The target is a DUF559 domain-containing protein from the Microgenomates group, and the sequence shown may be a single domain of it. Its binding site is built from loops, strands and part of a helix, with several arginines and a lysine set among aromatic and aliphatic side chains.

Target sequence: MRRRLVFNAPPLKNRRKQLRNRATEAERILWSCLKNNKLGYKFIRQYSVEGYVVDFYCPDKRLAVELDGEQHKSNVEYDEYRTKLLNAWGVKVIRFWNQEVKEKLTKVLHQIELTLPALP

The starting design is a helical minibinder of 75 residues: NKELERLQKDLLKNIKKMTDEEYSEQQALIIEKGDELAKSLSPAQKDAHYDARNQFADEIDRLLIEKEAEEKAAQ

Structure prediction before any mutation:
Amino acid sequence: MRRRLVFNAPPLKNRRKQLRNRATEAERILWSCLKNNKLGYKFIRQYSVEGYVVDFYCPDKRLAVELDGEQHKSNVEYDEYRTKLLNAWGVKVIRFWNQEVKEKLTKVLHQIELTLPALP
Amino acid sequence: NKELERLQKDLLKNIKKMTDEEYSEQQALIIEKGDELAKSLSPAQKDAHYDARNQFADEIDRLLIEKEAEEKAAQ
């Protein structure tokens, strides 16, 4: 029986990219709204799932919230692969552009608030 | 865990003089050590562990904001 859950760590380049970035303004804005269970669920910053670090994670719902900058467009194949792996591990992923958080924060929060109770 | 605490203290102490590469490497190590520790924790211990990790990340944000401000002032 092969172990399908045994993966190599993600490429160092991509892990360093995620870990080298200072928290963006968008990340700080959204975190101020998520921390201290403000939406009724606990979130963890910079949570690791099998070597992939997600921006925010809700353990009770296995929900990852990811914030994307312009660099996301240049790594589409890797980001699709990463999302499929996270989904295979039972993690739901929702994504927002950094600009959406800065300009449309209420809409972003509403989407997260609708998603959380709908998950098992 | 003494090694995780040492790594965190060293990062906080040195963060303003680290290169981005050094920072990335140390954060990756800290995250890996924290993840390994969490595997052996009870649910209540995990809760406290993740609260501490959020507090550590908040302090990192504060110091990086200070570093950016100091770098701009030096331009």
């Amino acid at each position: 029986m092969r172990r399908r859950l045994v993966f190599n760590a993600p490429p160092l380049k991509n892990r360093r990219k995620q870990l080298r970035n200072r928290a963006t303004e968008a990340e700080r804005i959204l975190w101020s709204c998520l921390k201290n269970n403000k939406l009724g669920y606990k979130f963890i910053r910079q949570y690791s799932v099998e070597g992939y670090v997600v921006d925010f994670y809700c353990p009770d719902k296995r929900l990852a919230v990811e914030l994307d900058g312009e660099q996301h467009k240049s790594n589409v194949e890797y980001d699709e692969y990463r999302t499929k792996l996270l989904n295979a591990w039972g993690v739901k992923v929702i994504r927002f552009w950094n600009q959406e958080v800065k300009e449309k924060l209420t809409k972003v929060l509403h989407q997260i608030e609708l998603t959380l109770p709908a998950l098992p | 865990n003494k090694e995780l605490e040492r790594l965190q203290k060293d990062l906080l102490k040195n963060i303003k003089k680290m290169t981005d590469e050094e920072y990335s490497e140390q954060q990756a190590l800290i995250i890996e050590k924290g993840d390994e520790l969490a595997k052996s924790l009870s649910p209540a211990q995990k809760d406290a562990h993740y609260d501490a990790r959020n507090q550590f990340a908040d302090e990192i944000d504060r110091l990086l904001i200070e570093k950016e401000a100091e770098e701009k002032a030096a331009q």

The binder's second helix lies against target Leu19, Arg20, Ser48 and Val53, while its third runs past target Lys42, Trp31, Arg45, Arg28 and Arg22. All structures and binding changes here are computed predictions, not measurements. Each step makes one or two substitutions in the baseline, the best design up to that point.

How does Asp20Trp change binding to the target? It leaves predicted binding about as it is. Asp20, in the binder's second helix, only grazes target Arg22, and the much larger tryptophan finds no lasting partner. Elsewhere, salt bridges to target Lys42 and Arg45 are lost while contacts with Arg28 and Gln46 appear, perhaps offsetting them. The starting design remains the baseline.

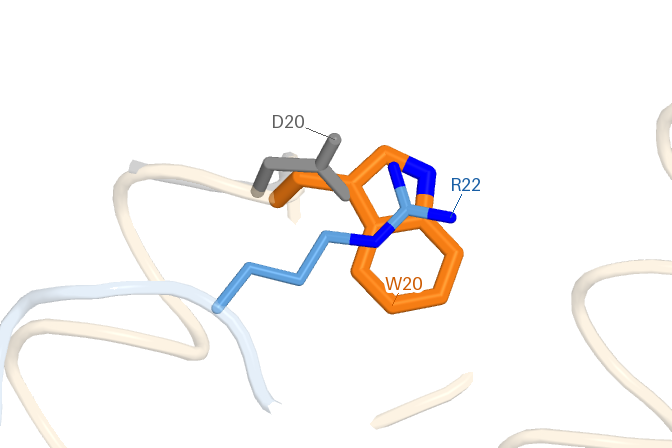
Asp20Trp is shown near target Arg22, with the old side chain gray, the new one orange and the target's residues blue. The close-ups each come from a single predicted structure, whose polar contacts are dashed; the text follows the consensus of the predictions, so the two can differ.

Does Gln45Glu strengthen the binder's hold on the target? No, modelled binding stays roughly where it was. Neither side chain at this third-helix position keeps in contact with the target, so the added negative charge seems to have nothing to pair with. The binder keeps Gln45.

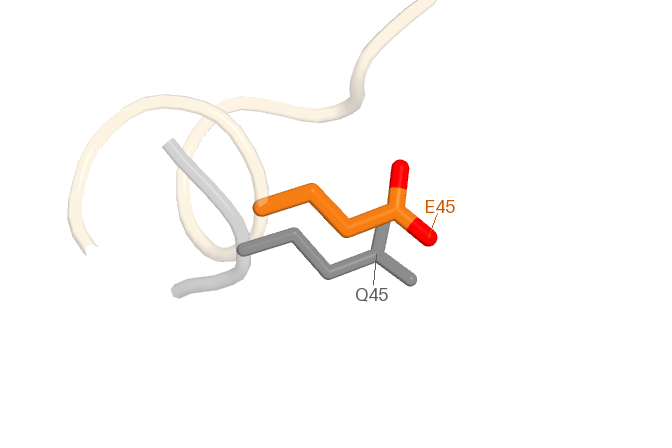
Gln45Glu has no target residue close enough to be drawn.

Could Glu25Gln + Asp47Ala weaken the interaction? Yes, the pair is predicted to weaken it. On the second helix, Gln25 gives up a glancing contact with target Arg16. On the third, Asp47 rests against target Lys42 with a salt bridge and a backbone hydrogen bond, whereas alanine hardly reaches it. That loss is the likelier cause, although the effects cannot be separated. Neither substitution is kept.

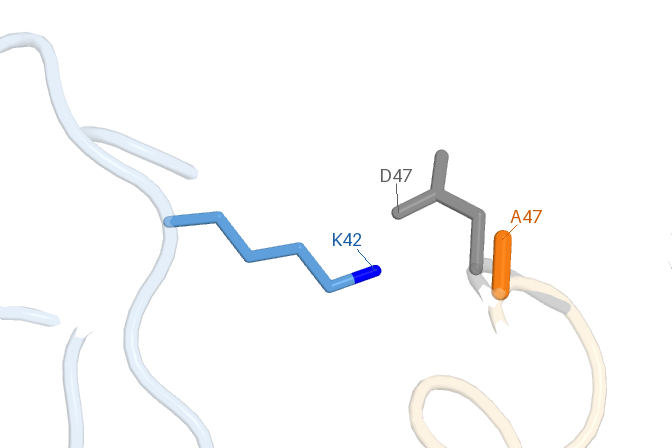
Asp47Ala is shown beside target Lys42.

What does Asp35Ser do to binding? It boosts predicted binding. Asp35, in the second helix, hydrogen-bonds to target Ser48; serine nestles against that residue and bonds to its backbone. The smaller side chain may let the helix settle closer, since binder Ile31 now also meets target Ser48 and binder Asp20 bonds to target Asn21. Ser35 joins the baseline.

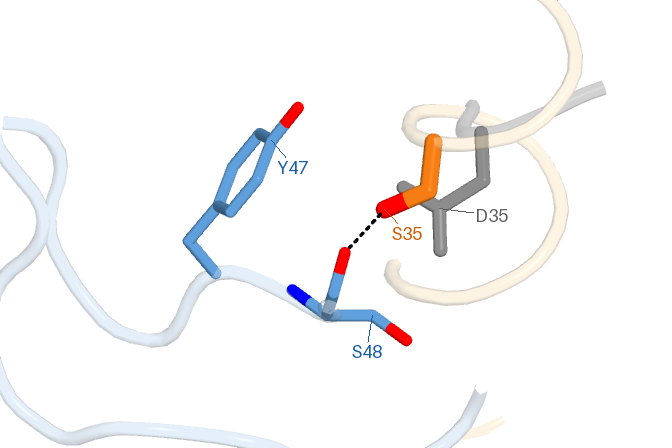
Asp35Ser is shown with target Tyr47 and Ser48.

Does Gln27Phe + Arg53Met tighten the binder's hold? Yes, it strengthens computed binding. Where Gln27 in the second helix only brushes target Leu19, phenylalanine lays its ring against Leu19 and Gln46. In the third helix, Met53 loses the hydrogen bond that arginine made to the backbone of target Arg45. The added packing plausibly outweighs this loss, but the gain belongs to the pair, and both are carried forward.

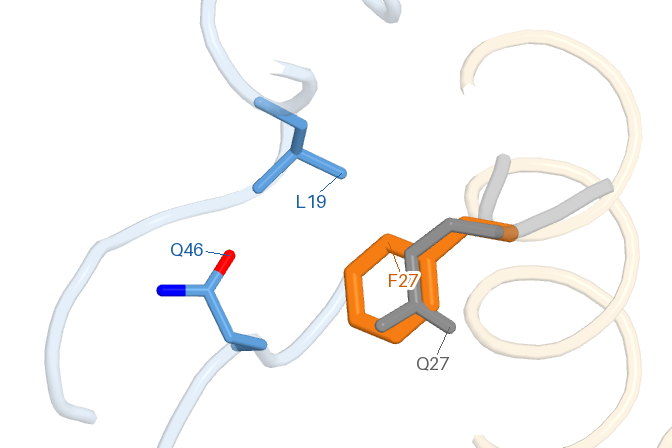
Gln27Phe is shown with target Leu19 and Gln46.

Could Asn54Thr + Glu68Arg loosen the interaction? Yes, predicted binding falls sharply, and the binder can no longer be placed reliably. In the baseline's third helix, Asn54 touches target Trp31 and Ile44 and hydrogen-bonds to the backbone of Phe43 and Arg45, while binder Glu68 forms a salt bridge with target Arg22. Threonine may be too short for those backbone bonds, and arginine would face a like charge. Both are dropped.

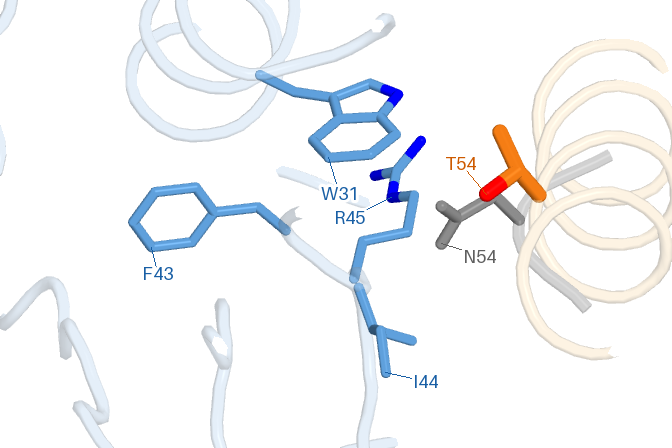
Asn54Thr is shown with target Trp31, Phe43, Ile44 and Arg45.

How does Leu29Phe + Asp61Lys affect binding? It erodes modelled binding severely, leaving no trustworthy arrangement of the complex. Leu29, in the second helix, has no regular target partner, but Asp61, in the third, bonds to the backbone of target Ala23. A lysine there would bring positive charge near target Arg28 and Arg45, making it the stronger suspect. The baseline stands.

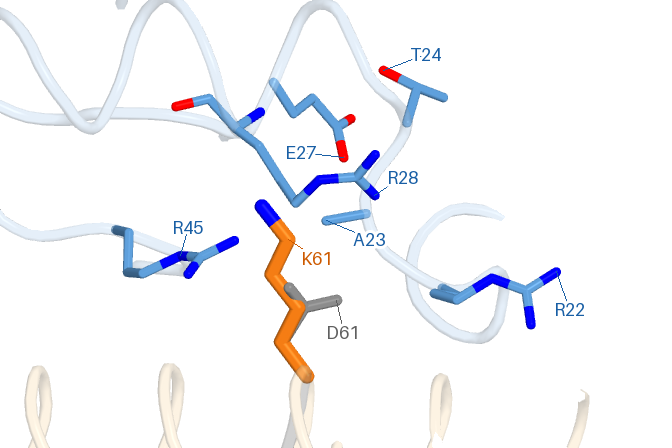
Asp61Lys is shown among target residues including Arg22, Ala23, Arg28 and Arg45.

Does Tyr23Phe strengthen the binder's grip? No, predicted binding hardly moves. Tyr23, in the second helix, leans on target Arg20, and without its hydroxyl the ring only skims that residue. This contact appears to contribute little, and tyrosine stays.

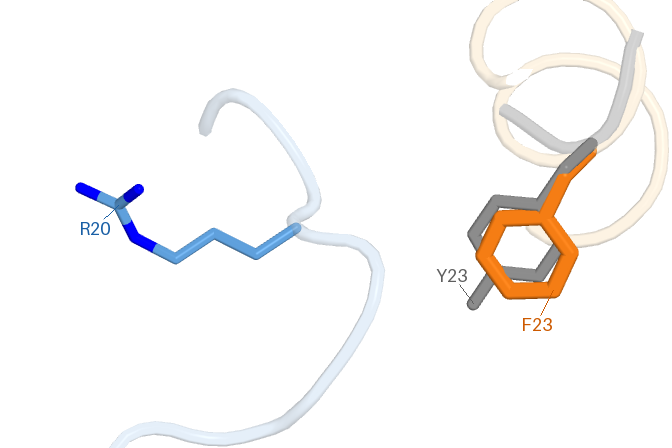
Tyr23Phe is shown next to target Arg20.

Might Ser24Glu + Asn54Gln weaken the interaction? Yes, it is expected to weaken it greatly, and no dependable binding position emerges. Glutamate replaces a small second-helix serine lying against target Arg20 and may crowd it. Glutamine keeps the amide of binder Asn54 but adds a carbon, which could misalign the bonds to the backbone of target Phe43 and Arg45. Either could be responsible, and neither is kept.

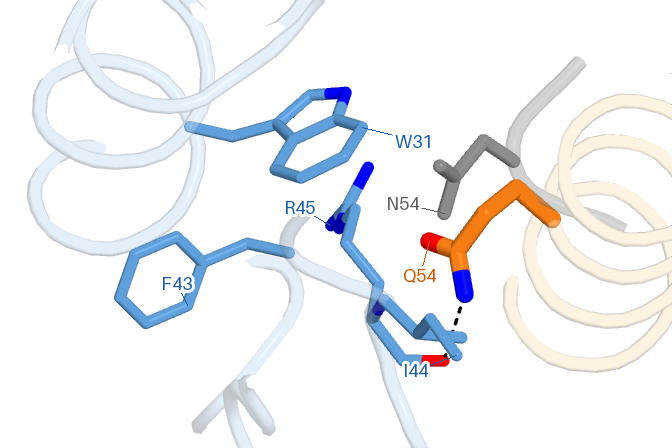
Asn54Gln is shown with target Trp31, Phe43, Ile44 and Arg45.

What happens to binding with Lys33Leu + Leu64Phe? Computed binding improves. Position 33, in the second helix, stays clear of the target. Phe64, in the third, lies against target Arg22 as leucine did, and an aromatic face may better suit arginine's flat, charged group. Contacts also form with target Lys42, Tyr47 and Arg28, though binder Ser35 loses its bond to target Ser48. Both substitutions enter the baseline, their separate shares unknown.

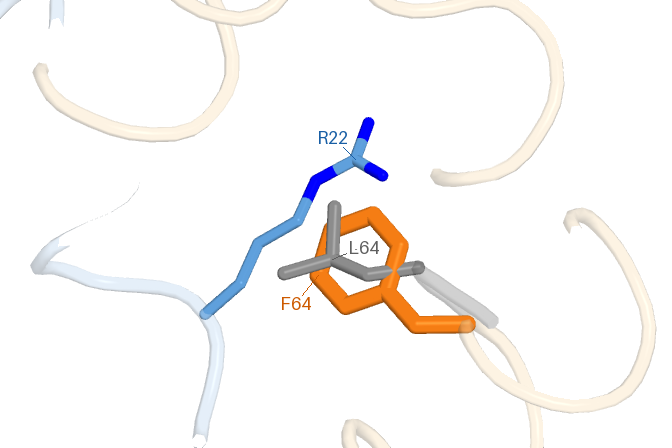
Leu64Phe is shown beside target Arg22.

Does Asp61Glu give the binder a firmer hold? No, predicted binding gets weaker. Binder Asp61 now touches target Arg28 and forms a salt bridge with Arg45. Glutamate keeps both contacts and adds a salt bridge to Arg28, so the local contacts do not explain the decline. Farther away, the second helix gains some packing and binder Asp47 loses its backbone hydrogen bond to target Lys42. Aspartate stays.

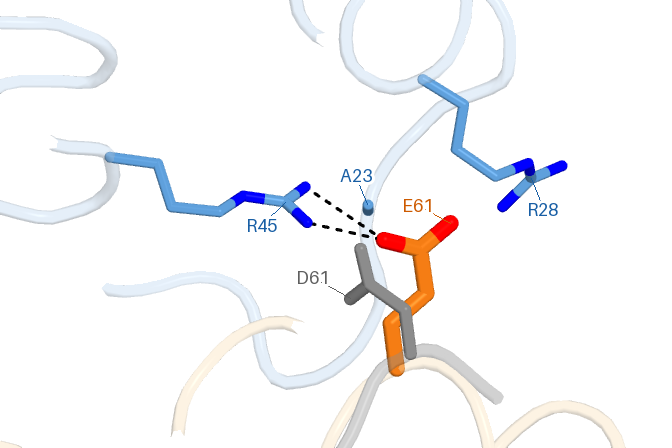
Asp61Glu is shown with target Ala23, Arg28 and Arg45.

Could Gln26Glu + Ala57Lys weaken the interaction? Yes, the modelled interaction is far weaker, and the binder sits differently on the target. Position 26, in the second helix, has no stable contact before or after. Ala57, in the third, fits against target Arg45, whereas lysine ends up in a salt bridge with target Glu50 and against Trp89. Repulsion from Arg45 may drive the move. The baseline is unchanged.

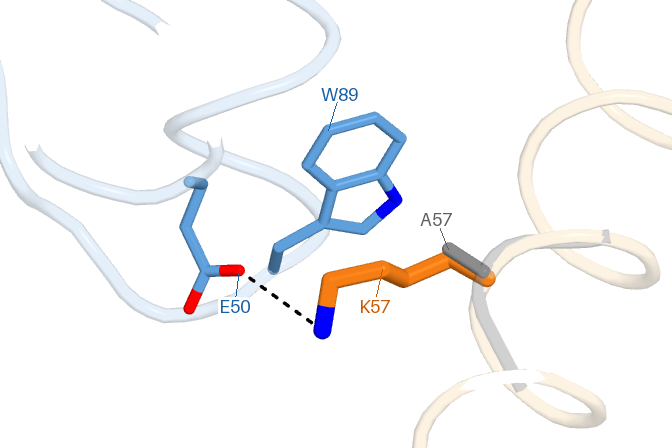
Ala57Lys is shown with target Glu50 and Trp89.

How does Ala57Asp + Asp61Gly change binding? It cuts predicted binding drastically, and the binder's placement becomes uncertain. Aspartate near target Arg45 looks complementary, but may be costly to bury where alanine fitted. Glycine removes the side chain that engaged target Arg28 and Arg45, and it tends to destabilize helices. The cause is unresolved, and both are discarded.

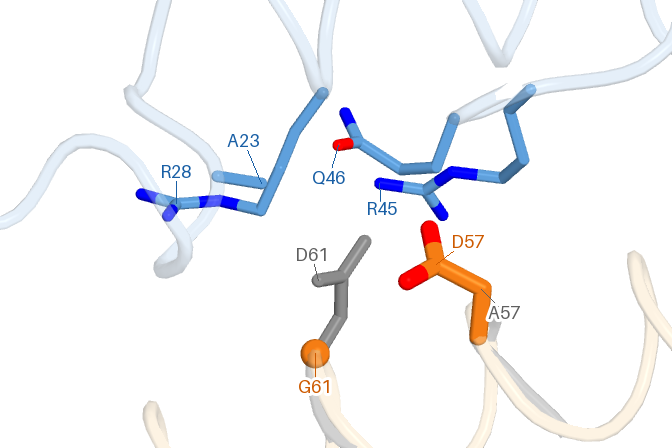
Ala57Asp + Asp61Gly is shown with target Ala23, Arg28, Arg45 and Gln46.

Does Gln26Glu alone strengthen the hold? No, computed binding stays about level. Neither residue engages the target steadily, and the binder keeps Gln26. This points to the lysine as the source of the loss with Gln26Glu + Ala57Lys.

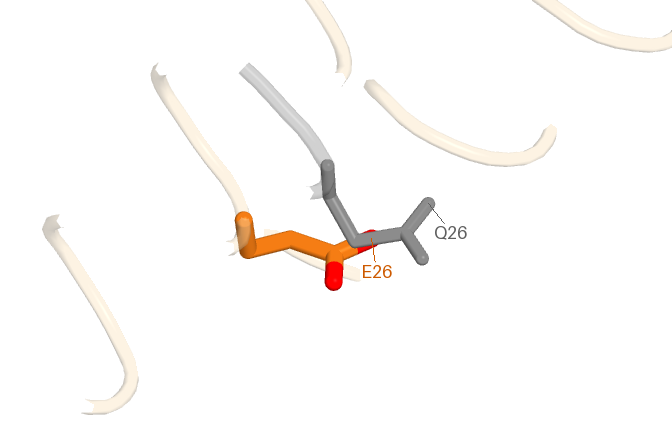
Gln26Glu is shown with no target residue near enough to draw.

Could Ala57Lys alone weaken the interaction? Yes, the predicted loss is large. The binder again shifts, and position 57 leaves target Arg45 for Trp89 and the backbone of Arg4. Lysine is therefore sufficient to do the damage, probably because a long, positive side chain is unwelcome beside an arginine. It is not adopted.

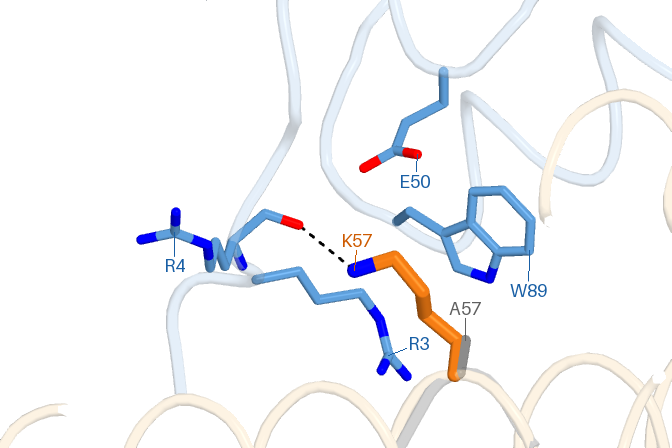
Ala57Lys is shown with target Arg3, Arg4, Glu50 and Trp89.

What does Ser35Phe + Lys67Ile do to binding? It erodes modelled binding heavily. Ser35 by now only grazes target Ser48, while phenylalanine presses on target Ile44, Tyr47 and Ser48. Ile67 removes a third-helix positive charge near target Arg22. Both changes look helpful, so the contacts offer no clear explanation, although the bulky ring might disturb how the helices sit. Neither is retained.

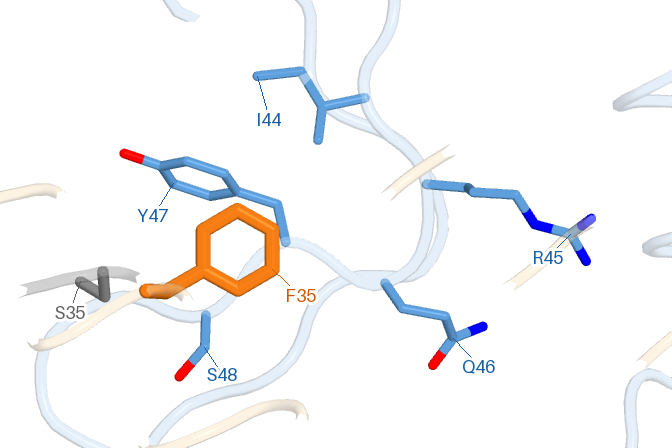
Ser35Phe is shown along the target stretch from Ile44 to Ser48.

Does Ala57Ile strengthen the binder's hold? Yes, it strengthens predicted binding. Isoleucine keeps the contact with target Arg45 and extends to Gln46. The position evidently has room for more than alanine, and nonpolar bulk seems to fill it without the charge conflict of lysine. Ile57 joins the baseline.

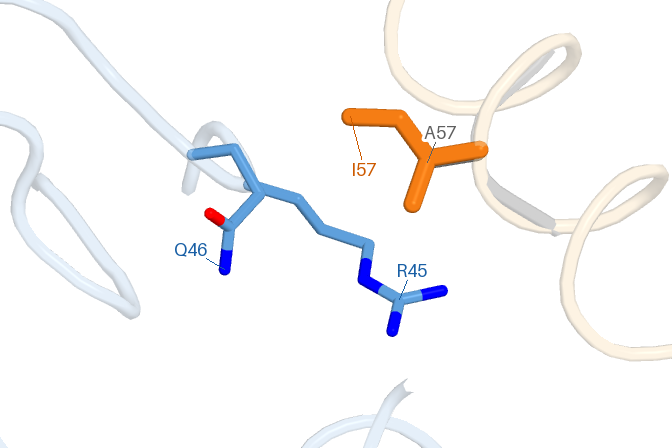
Ala57Ile is shown with target Arg45 and Gln46.

Might Glu68Lys loosen the interaction? Yes, it is expected to weaken it. The salt bridge to target Arg22 disappears, and lysine finds no replacement partner. Other contacts shift too, but losing that charge pair is the simplest explanation. The binder keeps Glu68.

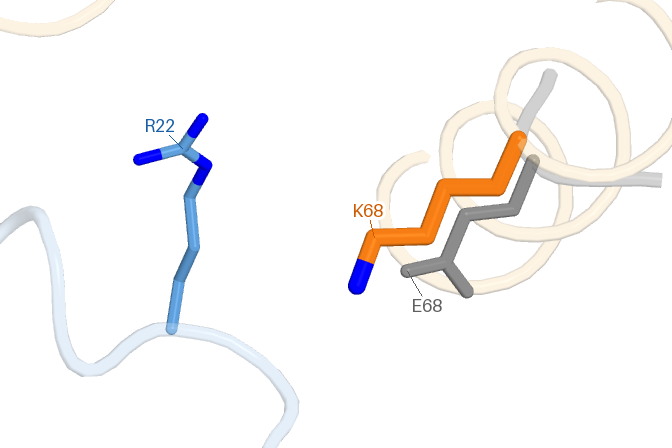
Glu68Lys is shown near target Arg22.

How does Tyr23Phe affect binding in the present baseline? It again leaves predicted binding much as it is. Tyrosine now rests on target Asn21, and phenylalanine lets that contact go at no evident cost, suggesting a peripheral role. Tyr23 remains.

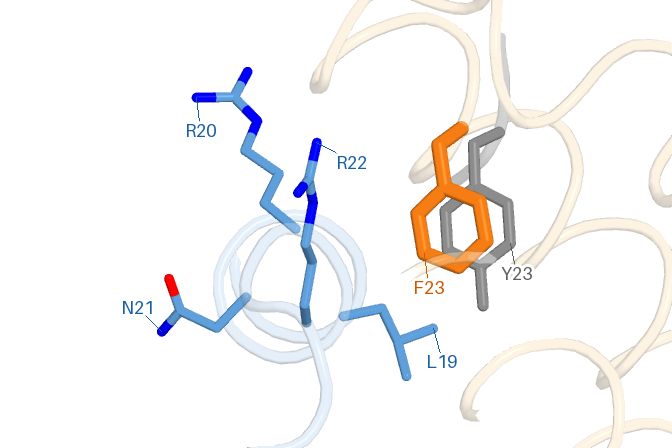
Tyr23Phe is shown with target Leu19, Arg20, Asn21 and Arg22.

The best design overall carries Gln27Phe + Lys33Leu + Asp35Ser + Arg53Met + Ala57Ile + Leu64Phe. It is predicted to bind far better than the starting design, with a confidently modelled interface.

Final sequence: NKELERLQKDLLKNIKKMTDEEYSEQFALIIELGSELAKSLSPAQKDAHYDAMNQFIDEIDRLFIEKEAEEKAAQ

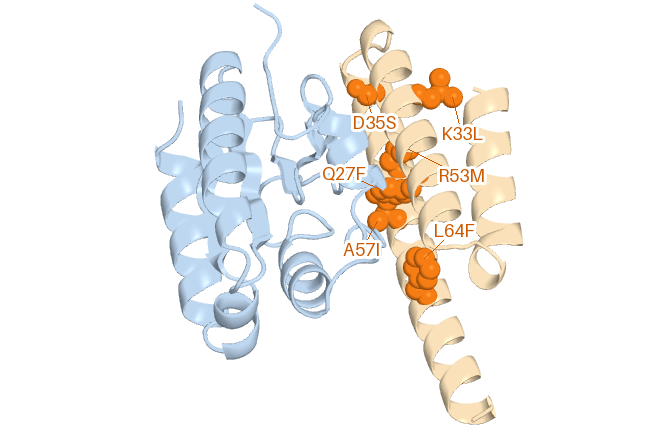
The final complex shows the target in pale blue and the binder in pale orange, with side chains that differ from the start as orange spheres.

Against this target, the predictions favor a third helix that meets positive charges with acidic side chains: binder Asp47 and Asp51 at target Lys42, binder Asp58 and Asp61 at target Arg45, and binder Glu68 at target Arg22. Among them, binder Asn54 bonds to the target backbone and seems worth preserving, though it is only ever changed alongside another residue.

They also favor nonpolar packing, most clearly from binder Ile57 against target Arg45 and Gln46. Binder Phe27 at target Gln46 and binder Phe64 at target Arg22 fit the same theme, although each arrives as half of a pair. At binder position 35, a small, neutral serine is preferred to aspartate.

The predictions argue against lysine at binder positions 57 and 68, and against lengthening Asp61 to glutamate. Paired substitutions also cast doubt on lysine or glycine at 61, aspartate at 57 and a bulky ring at 35. Extra contacts alone do not ensure better predicted binding; each side chain's size and charge must also suit its place.